The starting design is a 121-residue nanobody modelled against a mostly helical face of a helix-turn-helix transcriptional regulator from Pseudomonadota. Nothing here is measured: every structure and every effect on binding is a computed prediction.

Target sequence: MSPTPLRDQFTKRLKEARLAMGISQRELGRRIGLSEDVVSSRVTRYEQGTSEPDFATAGKMAAELGVPLAYLLADSDVLANVILAAARMPHAEQRRLATELKERAKRSSGAEQAECDSD

Starting nanobody: QVQLQESGGGLVQPGGSLRLSCAASGFTLSDAVMSWVRQAPGEGREWVSFIISALNFTYYADSVKGRFTIARDNVKNTLYLLMDSLKSDDTAVYYCAKLAIARALPGGFYWGQGTQVTVSS

Residues are numbered sequentially along each chain, without an antibody scheme. In the binder's CDR2 loop, Ile52, Ala54 and Leu55 cover the target's Val78 and Val82, while Phe57 and Tyr59 lie along the target helix from Glu93 to Arg104. Binder Trp47 and Phe50 rest on target Pro90 and Met89, respectively. CDR3 reaches the target's Ala17 and Ala20 and surrounds its Arg88 with backbone hydrogen bonds. Each mutant is made from, and compared with, the best design so far, called the template.

## Aspartate at 102

Is Ala102Asp likely to strengthen binding? No, it is predicted to weaken it greatly. Binder Ala102, in CDR3, sits against target Ala20, and the mutant cannot be placed reliably on the target. A charge may be costly at this small nonpolar contact, at least in the loop as it stands.

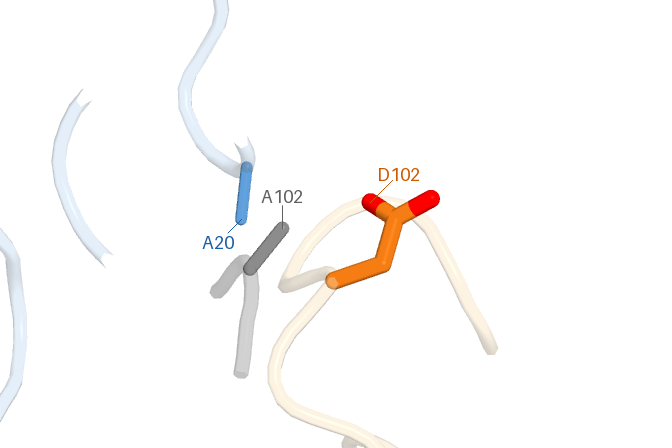
Ala102Asp beside target Ala20, with the old side chain gray, the new one orange and the target's residues blue. Dashes in these pictures mark polar contacts in a single prediction; the text counts only contacts that most of the models share.

## Swaps in CDR2 and CDR3

What happens to binding with Leu55Ile + Leu99Arg + Arg103Gly? It is predicted to get much weaker. In the template, Leu55 covers target Val78 and Val82, Leu99 lies on target Leu84 and Ala85, and Arg103 meets target Gly66. The mutant has no dependable structure to compare. Putting a charged arginine on the hydrophobic patch under position 99 is a plausible cause, but the swaps cannot be separated.

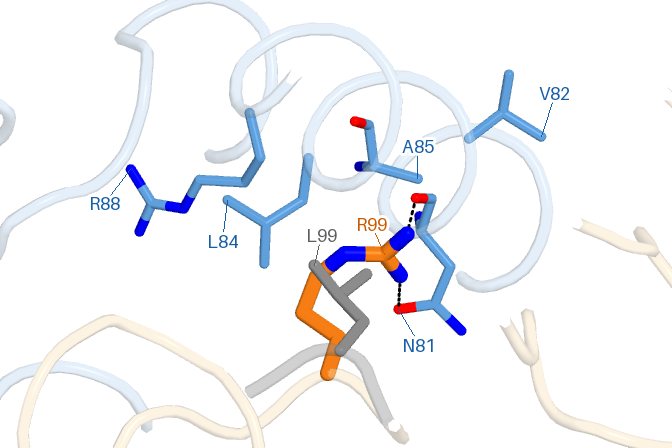
Leu99Arg among target Asn81, Val82, Leu84, Ala85 and Arg88.

## Histidine at 55

With Leu55His, is binding tightened or loosened? Tightened, the prediction suggests, and this mutant becomes the template. Leucine touches target Val78 and Val82, whereas the more polar histidine keeps only Val78, and the nanobody shifts. Binder Val33, Trp47 and Phe50 gain contacts with target Asn81, Met89 and Leu97, respectively. Binder Phe57 leaves target Leu97 and Glu100, and binder Tyr59 loses its hydrogen bond to target Glu93. The benefit may come from this new seating more than from any histidine contact.

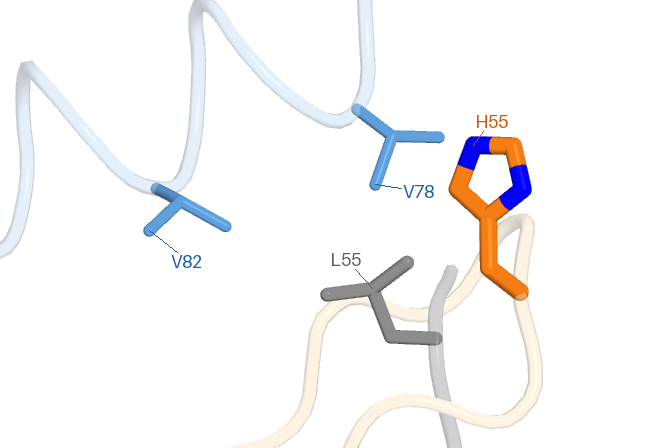
Leu55His beside target Val78 and Val82.

## Aspartate at 102 with His55

Should I prioritize Ala102Asp on this template? No, predicted binding falls steeply. The binder's alanine still rests on target Ala20, and aspartate again leaves the complex uncertain. The shifted seating apparently does not help the loop accommodate the charge.

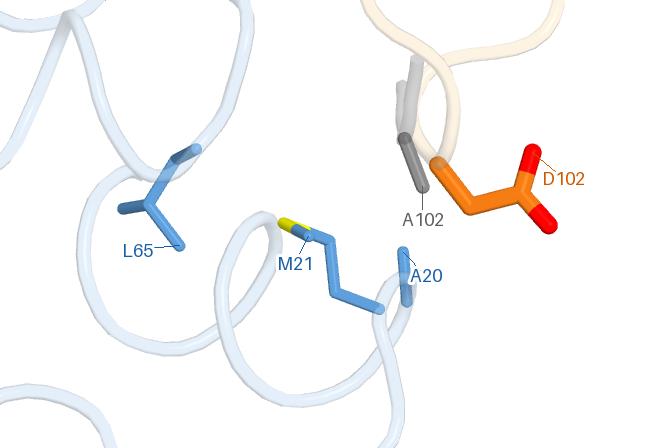
Ala102Asp with target Ala20, Met21 and Leu65.

## Swaps in CDR1 and CDR3

Does Val33Ile + Ala100Gly + Arg103Ala leave binding unchanged? No, predicted binding goes down. The larger Ile33 keeps target Asn81 and adds target Ala85, Gly100 retains the backbone hydrogen bond to target Arg88, and Ala103 still meets target Gly66 while removing a positive charge near that arginine. Target Asn81 also trades binder Ile52 for Leu99. These contacts do not explain the loss, although glycine may make the loop harder to hold in shape.

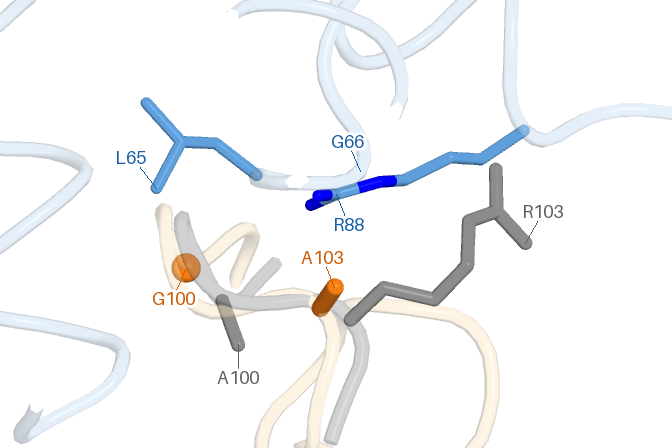
Arg103Ala and Ala100Gly with target Leu65, Gly66 and Arg88.

## Leucine at 108

Is Gly108Leu likely to strengthen binding? No, it is expected to weaken it severely. Binder Gly108 hydrogen-bonds through its backbone to target Arg88, and with leucine no convincing complex emerges. Glycine takes little room and allows unusual backbone angles, either of which may be needed so close to the arginine.

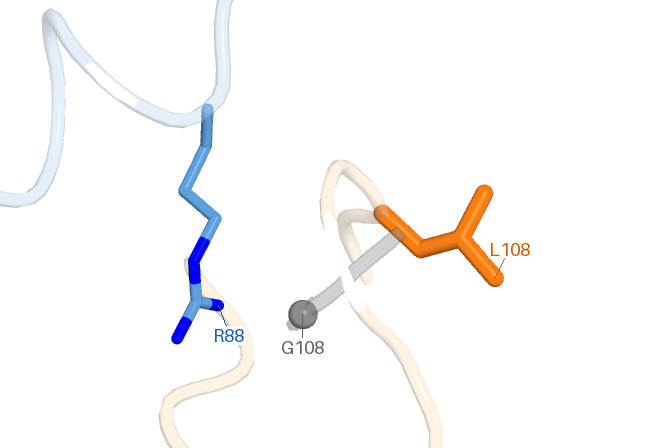
Gly108Leu beside target Arg88.

## Larger side chains in CDR3

What happens if we go with Ala100Val + Gly107Leu + Gly108Ala? Modelled binding gets far weaker. The template's Ala100 and Gly108 hold target Arg88 through their backbones, and its Gly107 just grazes it. The mutant's placement is too uncertain to read contacts from. Added bulk probably distorts the loop around the arginine, though no single swap can be blamed.

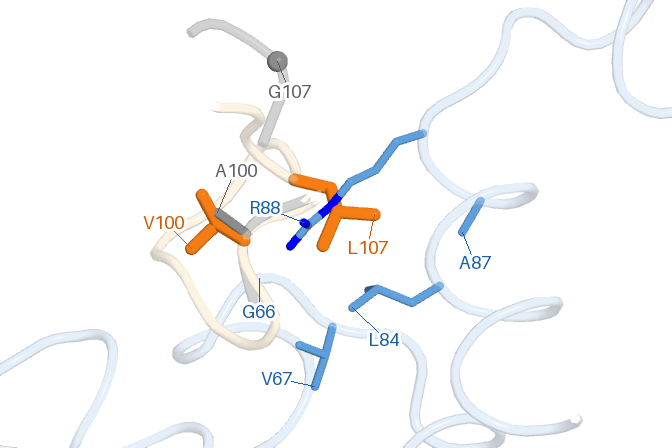
Gly107Leu and Ala100Val, overlaid on the template's pose, with target Gly66, Val67, Leu84, Ala87 and Arg88.

## Tyrosine at 109

Does Phe109Tyr tighten or loosen binding? It tightens it in the prediction, and Tyr109 joins His55 in the template. The ring still lies against target Arg88, and the added hydroxyl forms a hydrogen bond to the backbone of target Ala85. The binder's framework residues Glu46 and Trp47 also gain contact with target Glu93. Tyrosine seems to add a polar anchor without sacrificing what phenylalanine provides.

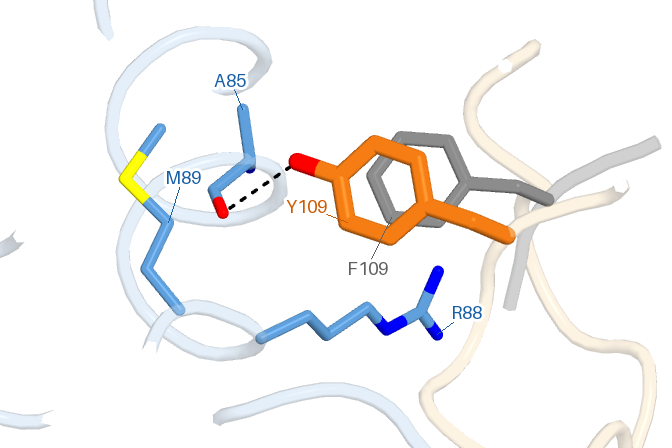
Phe109Tyr with target Ala85, Arg88 and Met89.

## Positions 55, 105 and 109

Should I prioritize His55Leu + Leu105Val + Tyr109Phe when choosing binders to make? No, predicted binding drops sharply. The template's His55 now touches target Asp77 and Val78, and leucine keeps only the latter. Phe109 loses the hydrogen bond to target Ala85 and only skims target Arg88. Binder Glu46, Ile52 and Phe57 lose contacts too. Position 105 has no lasting contact either way, so undoing both earlier gains is the likelier cause.

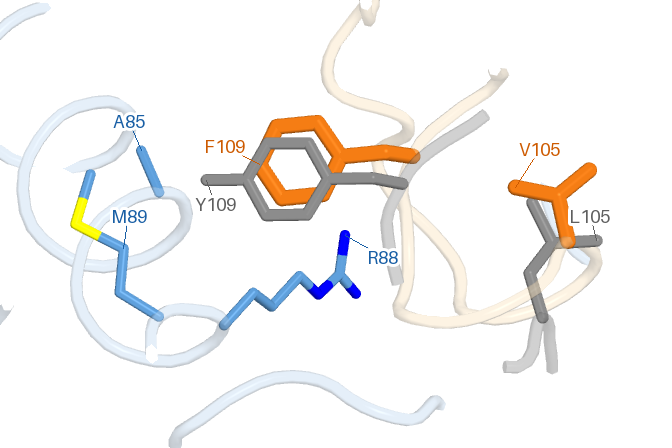
Tyr109Phe and Leu105Val with target Ala85, Arg88 and Met89.

## Positions 55, 103 and 107

Does His55Leu + Arg103Ala + Gly107Asp leave binding unchanged? No, computed binding goes down a long way. Leu55 again gives up target Asp77. Ala103 touches target Gly66, where the template's arginine now has no stable contact, and Asp107, like glycine, only brushes target Arg88 despite its opposite charge. Binder Glu46 loses its contact with target Glu93, binder Trp47 its backbone hydrogen bond to the same residue, and binder Phe57 its contact with target Val82. The overlap with the previous mutant points toward losing His55, without isolating it.

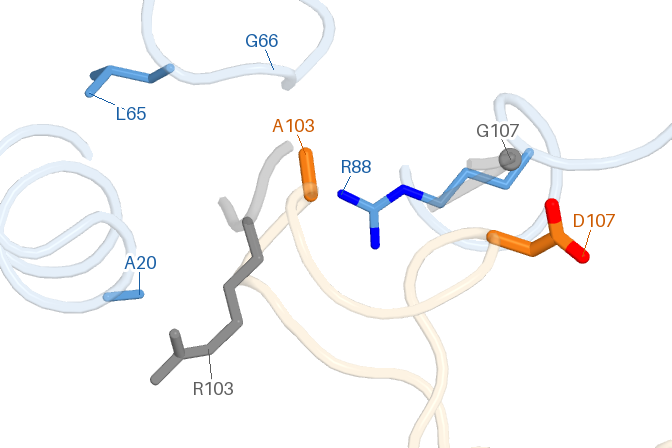
Arg103Ala and Gly107Asp with target Ala20, Leu65, Gly66 and Arg88.

## Aspartate at 102 with Tyr109

Is Ala102Asp likely to strengthen binding now? No, it is predicted to weaken it. Binder Ala102 here nestles against target Ala17 and Leu65, while aspartate makes only glancing contact with target Ala20. Binder Glu46 and Trp47 also stop packing against target Glu93. The carboxylate appears to forfeit a nonpolar fit without finding a partner.

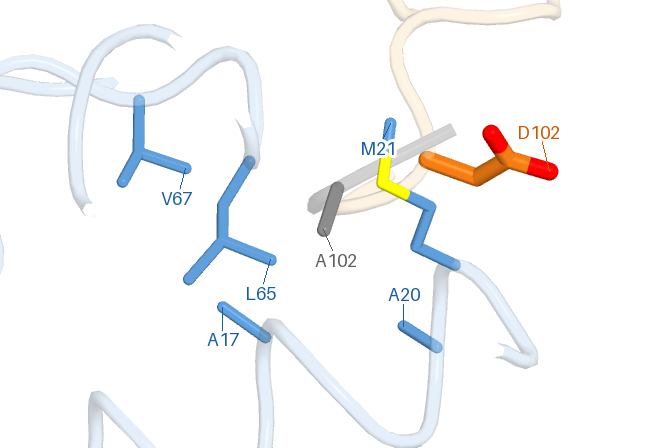
Ala102Asp with target Ala17, Ala20, Met21, Leu65 and Val67.

## Aspartate at 104

What happens to binding with Ala104Asp? Nothing much: it is predicted to stay about the same, and the template keeps alanine. Neither side chain touches the target consistently, so the charge can presumably stay in water. Binder Trp47 loses its packing against target Glu93 at little apparent cost.

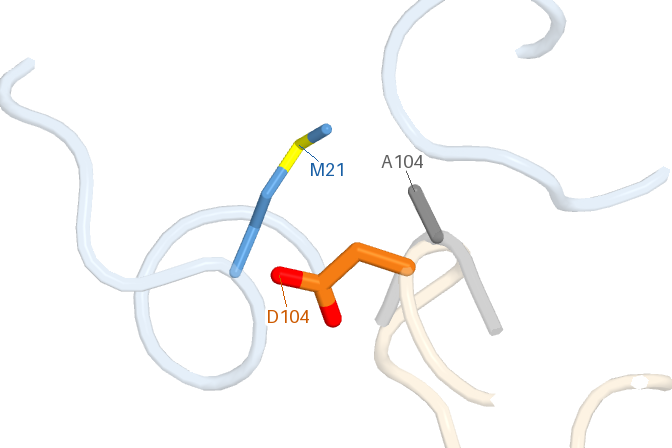
Ala104Asp with target Met21.

## Arginine at 59

With Tyr59Arg, is binding tightened or loosened? Greatly loosened, going by the prediction. The template's Tyr59 lies across target Leu97 and Glu100, and the mutant finds no trustworthy placement. Arginine could in principle pair with the glutamate, but it removes an aromatic ring and brings positive charge to a helix already carrying target Arg96 and Arg104. Either could account for the loss.

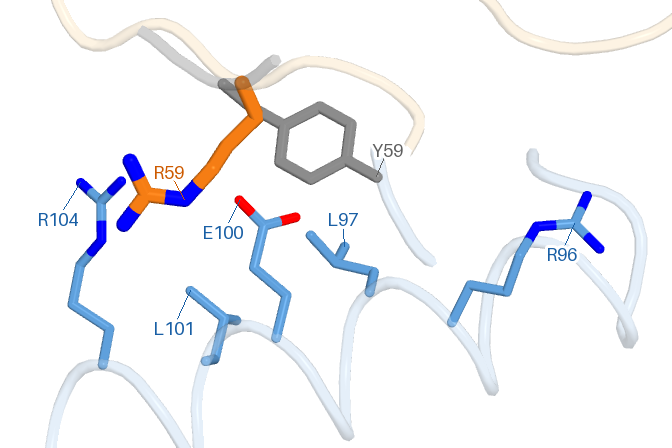
Tyr59Arg with target Arg96, Leu97, Glu100, Leu101 and Arg104.

## Positions 102, 103 and 105

Should I prioritize Ala102Asp + Arg103Gly + Leu105Val? Yes, predicted binding rises, and all three swaps enter the template. Binder residue 102 moves from target Ala17 and Leu65 onto target Ala20. Gly103 lightly touches target Met21, Leu65, Gly66 and Arg88, where arginine has no regular partner, and residue 105 still makes no lasting contact. Binder Ile101 loses its backbone hydrogen bond to target Arg88.

Since Ala102Asp alone fares worse each time, its companions evidently matter. Glycine may let the loop bend to accommodate the aspartate, but the gain belongs to the combination.

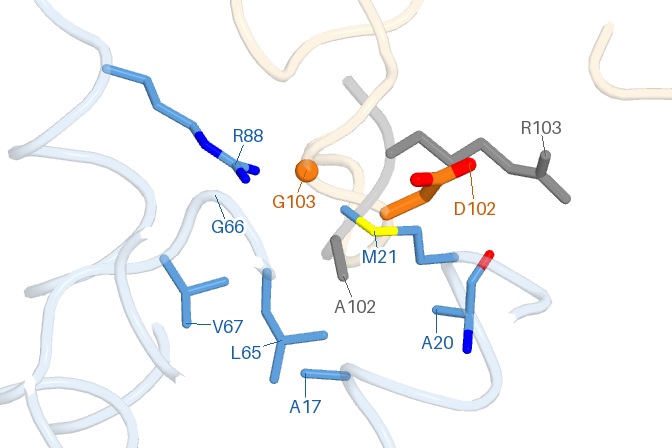
Ala102Asp and Arg103Gly with target Ala17, Ala20, Met21, Leu65, Gly66, Val67 and Arg88.

## Glycine at 109

Does Tyr109Gly leave binding unchanged? No, predicted binding goes down heavily. Glycine removes both the ring lying on target Arg88 and the hydroxyl bonded to the backbone of target Ala85, and the complex can no longer be modelled with confidence. Together with the phenylalanine comparison, this suggests that ring and hydroxyl each contribute.

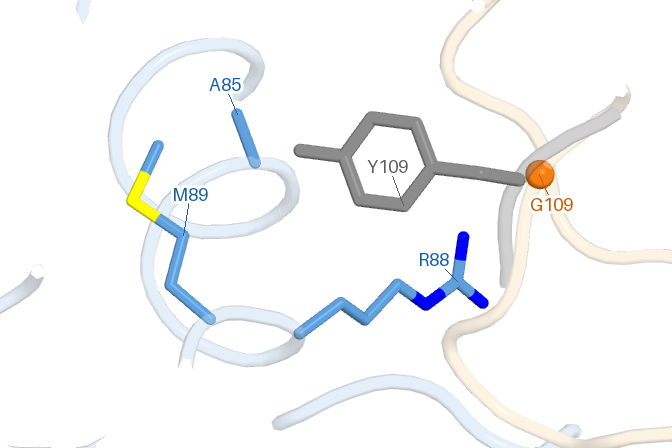
Tyr109Gly, overlaid on the template's pose, with target Ala85, Arg88 and Met89.

## Serine at 103

Is Gly103Ser likely to strengthen binding? No, it is expected to weaken it, and the template keeps glycine. In place of glycine's faint contacts, serine hydrogen-bonds to the backbone of target Leu65 and rests on target Gly66. Binder Ile101 even regains its backbone bond to target Arg88. The contacts therefore do not explain the result; perhaps the loop carrying Asp102 prefers a shape that glycine adopts more easily.

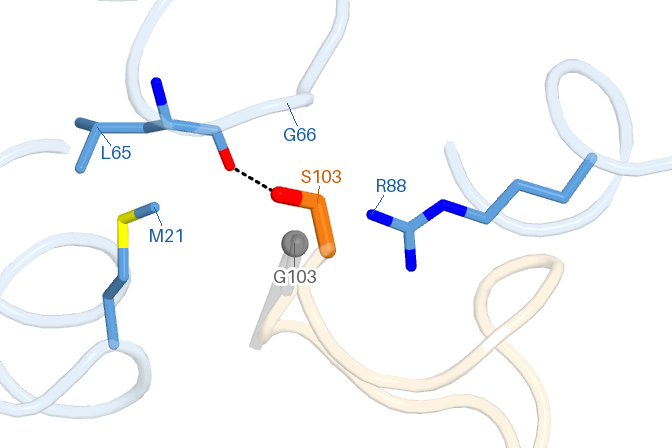
Gly103Ser with target Met21, Leu65, Gly66 and Arg88.

## What the target wants

The best design overall carries Leu55His + Ala102Asp + Arg103Gly + Leu105Val + Phe109Tyr. It is predicted to bind far better than the starting nanobody, with a confidently modelled interface.

Its sequence: QVQLQESGGGLVQPGGSLRLSCAASGFTLSDAVMSWVRQAPGEGREWVSFIISAHNFTYYADSVKGRFTIARDNVKNTLYLLMDSLKSDDTAVYYCAKLAIDGAVPGGYYWGQGTQVTVSS

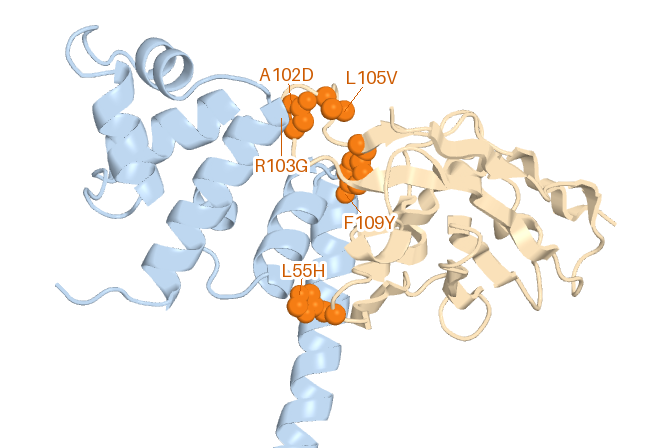
The whole final complex, with the target pale blue, the binder pale orange and the side chains that differ from the start as orange spheres.

The predictions favor a CDR3 that fits closely around target Arg88. Small binder residues, Ala100 and Gly108, supply backbone hydrogen bonds, and Tyr109 lays its ring on the arginine while bonding to the backbone of target Ala85. Hydrophobic side chains flank this site, with binder Leu99 on target Leu84 and Ala85, and binder Ile101 on target Ala17 and Ala20.

Elsewhere they favor histidine at binder position 55, beside target Val78, and an aromatic surface of binder Trp47, Phe50, Phe57 and Tyr59 across the target's Val82, Met89, Pro90, Leu97 and Leu101. Polar contacts complete the modelled interface, including a salt bridge from binder Lys65 to target Glu100 and a backbone hydrogen bond between binder Thr58 and target Arg104.

In the binder, the predictions disfavor bulk at 108, losing the ring at 109 and arginine at 59, and possibly arginine at 99, which is seen only in combination. Position 104 tolerates aspartate, whereas 102 accepts it only alongside Gly103 and Val105. In that loop, glycine at 103 is favored even over a serine that makes more hydrogen bonds.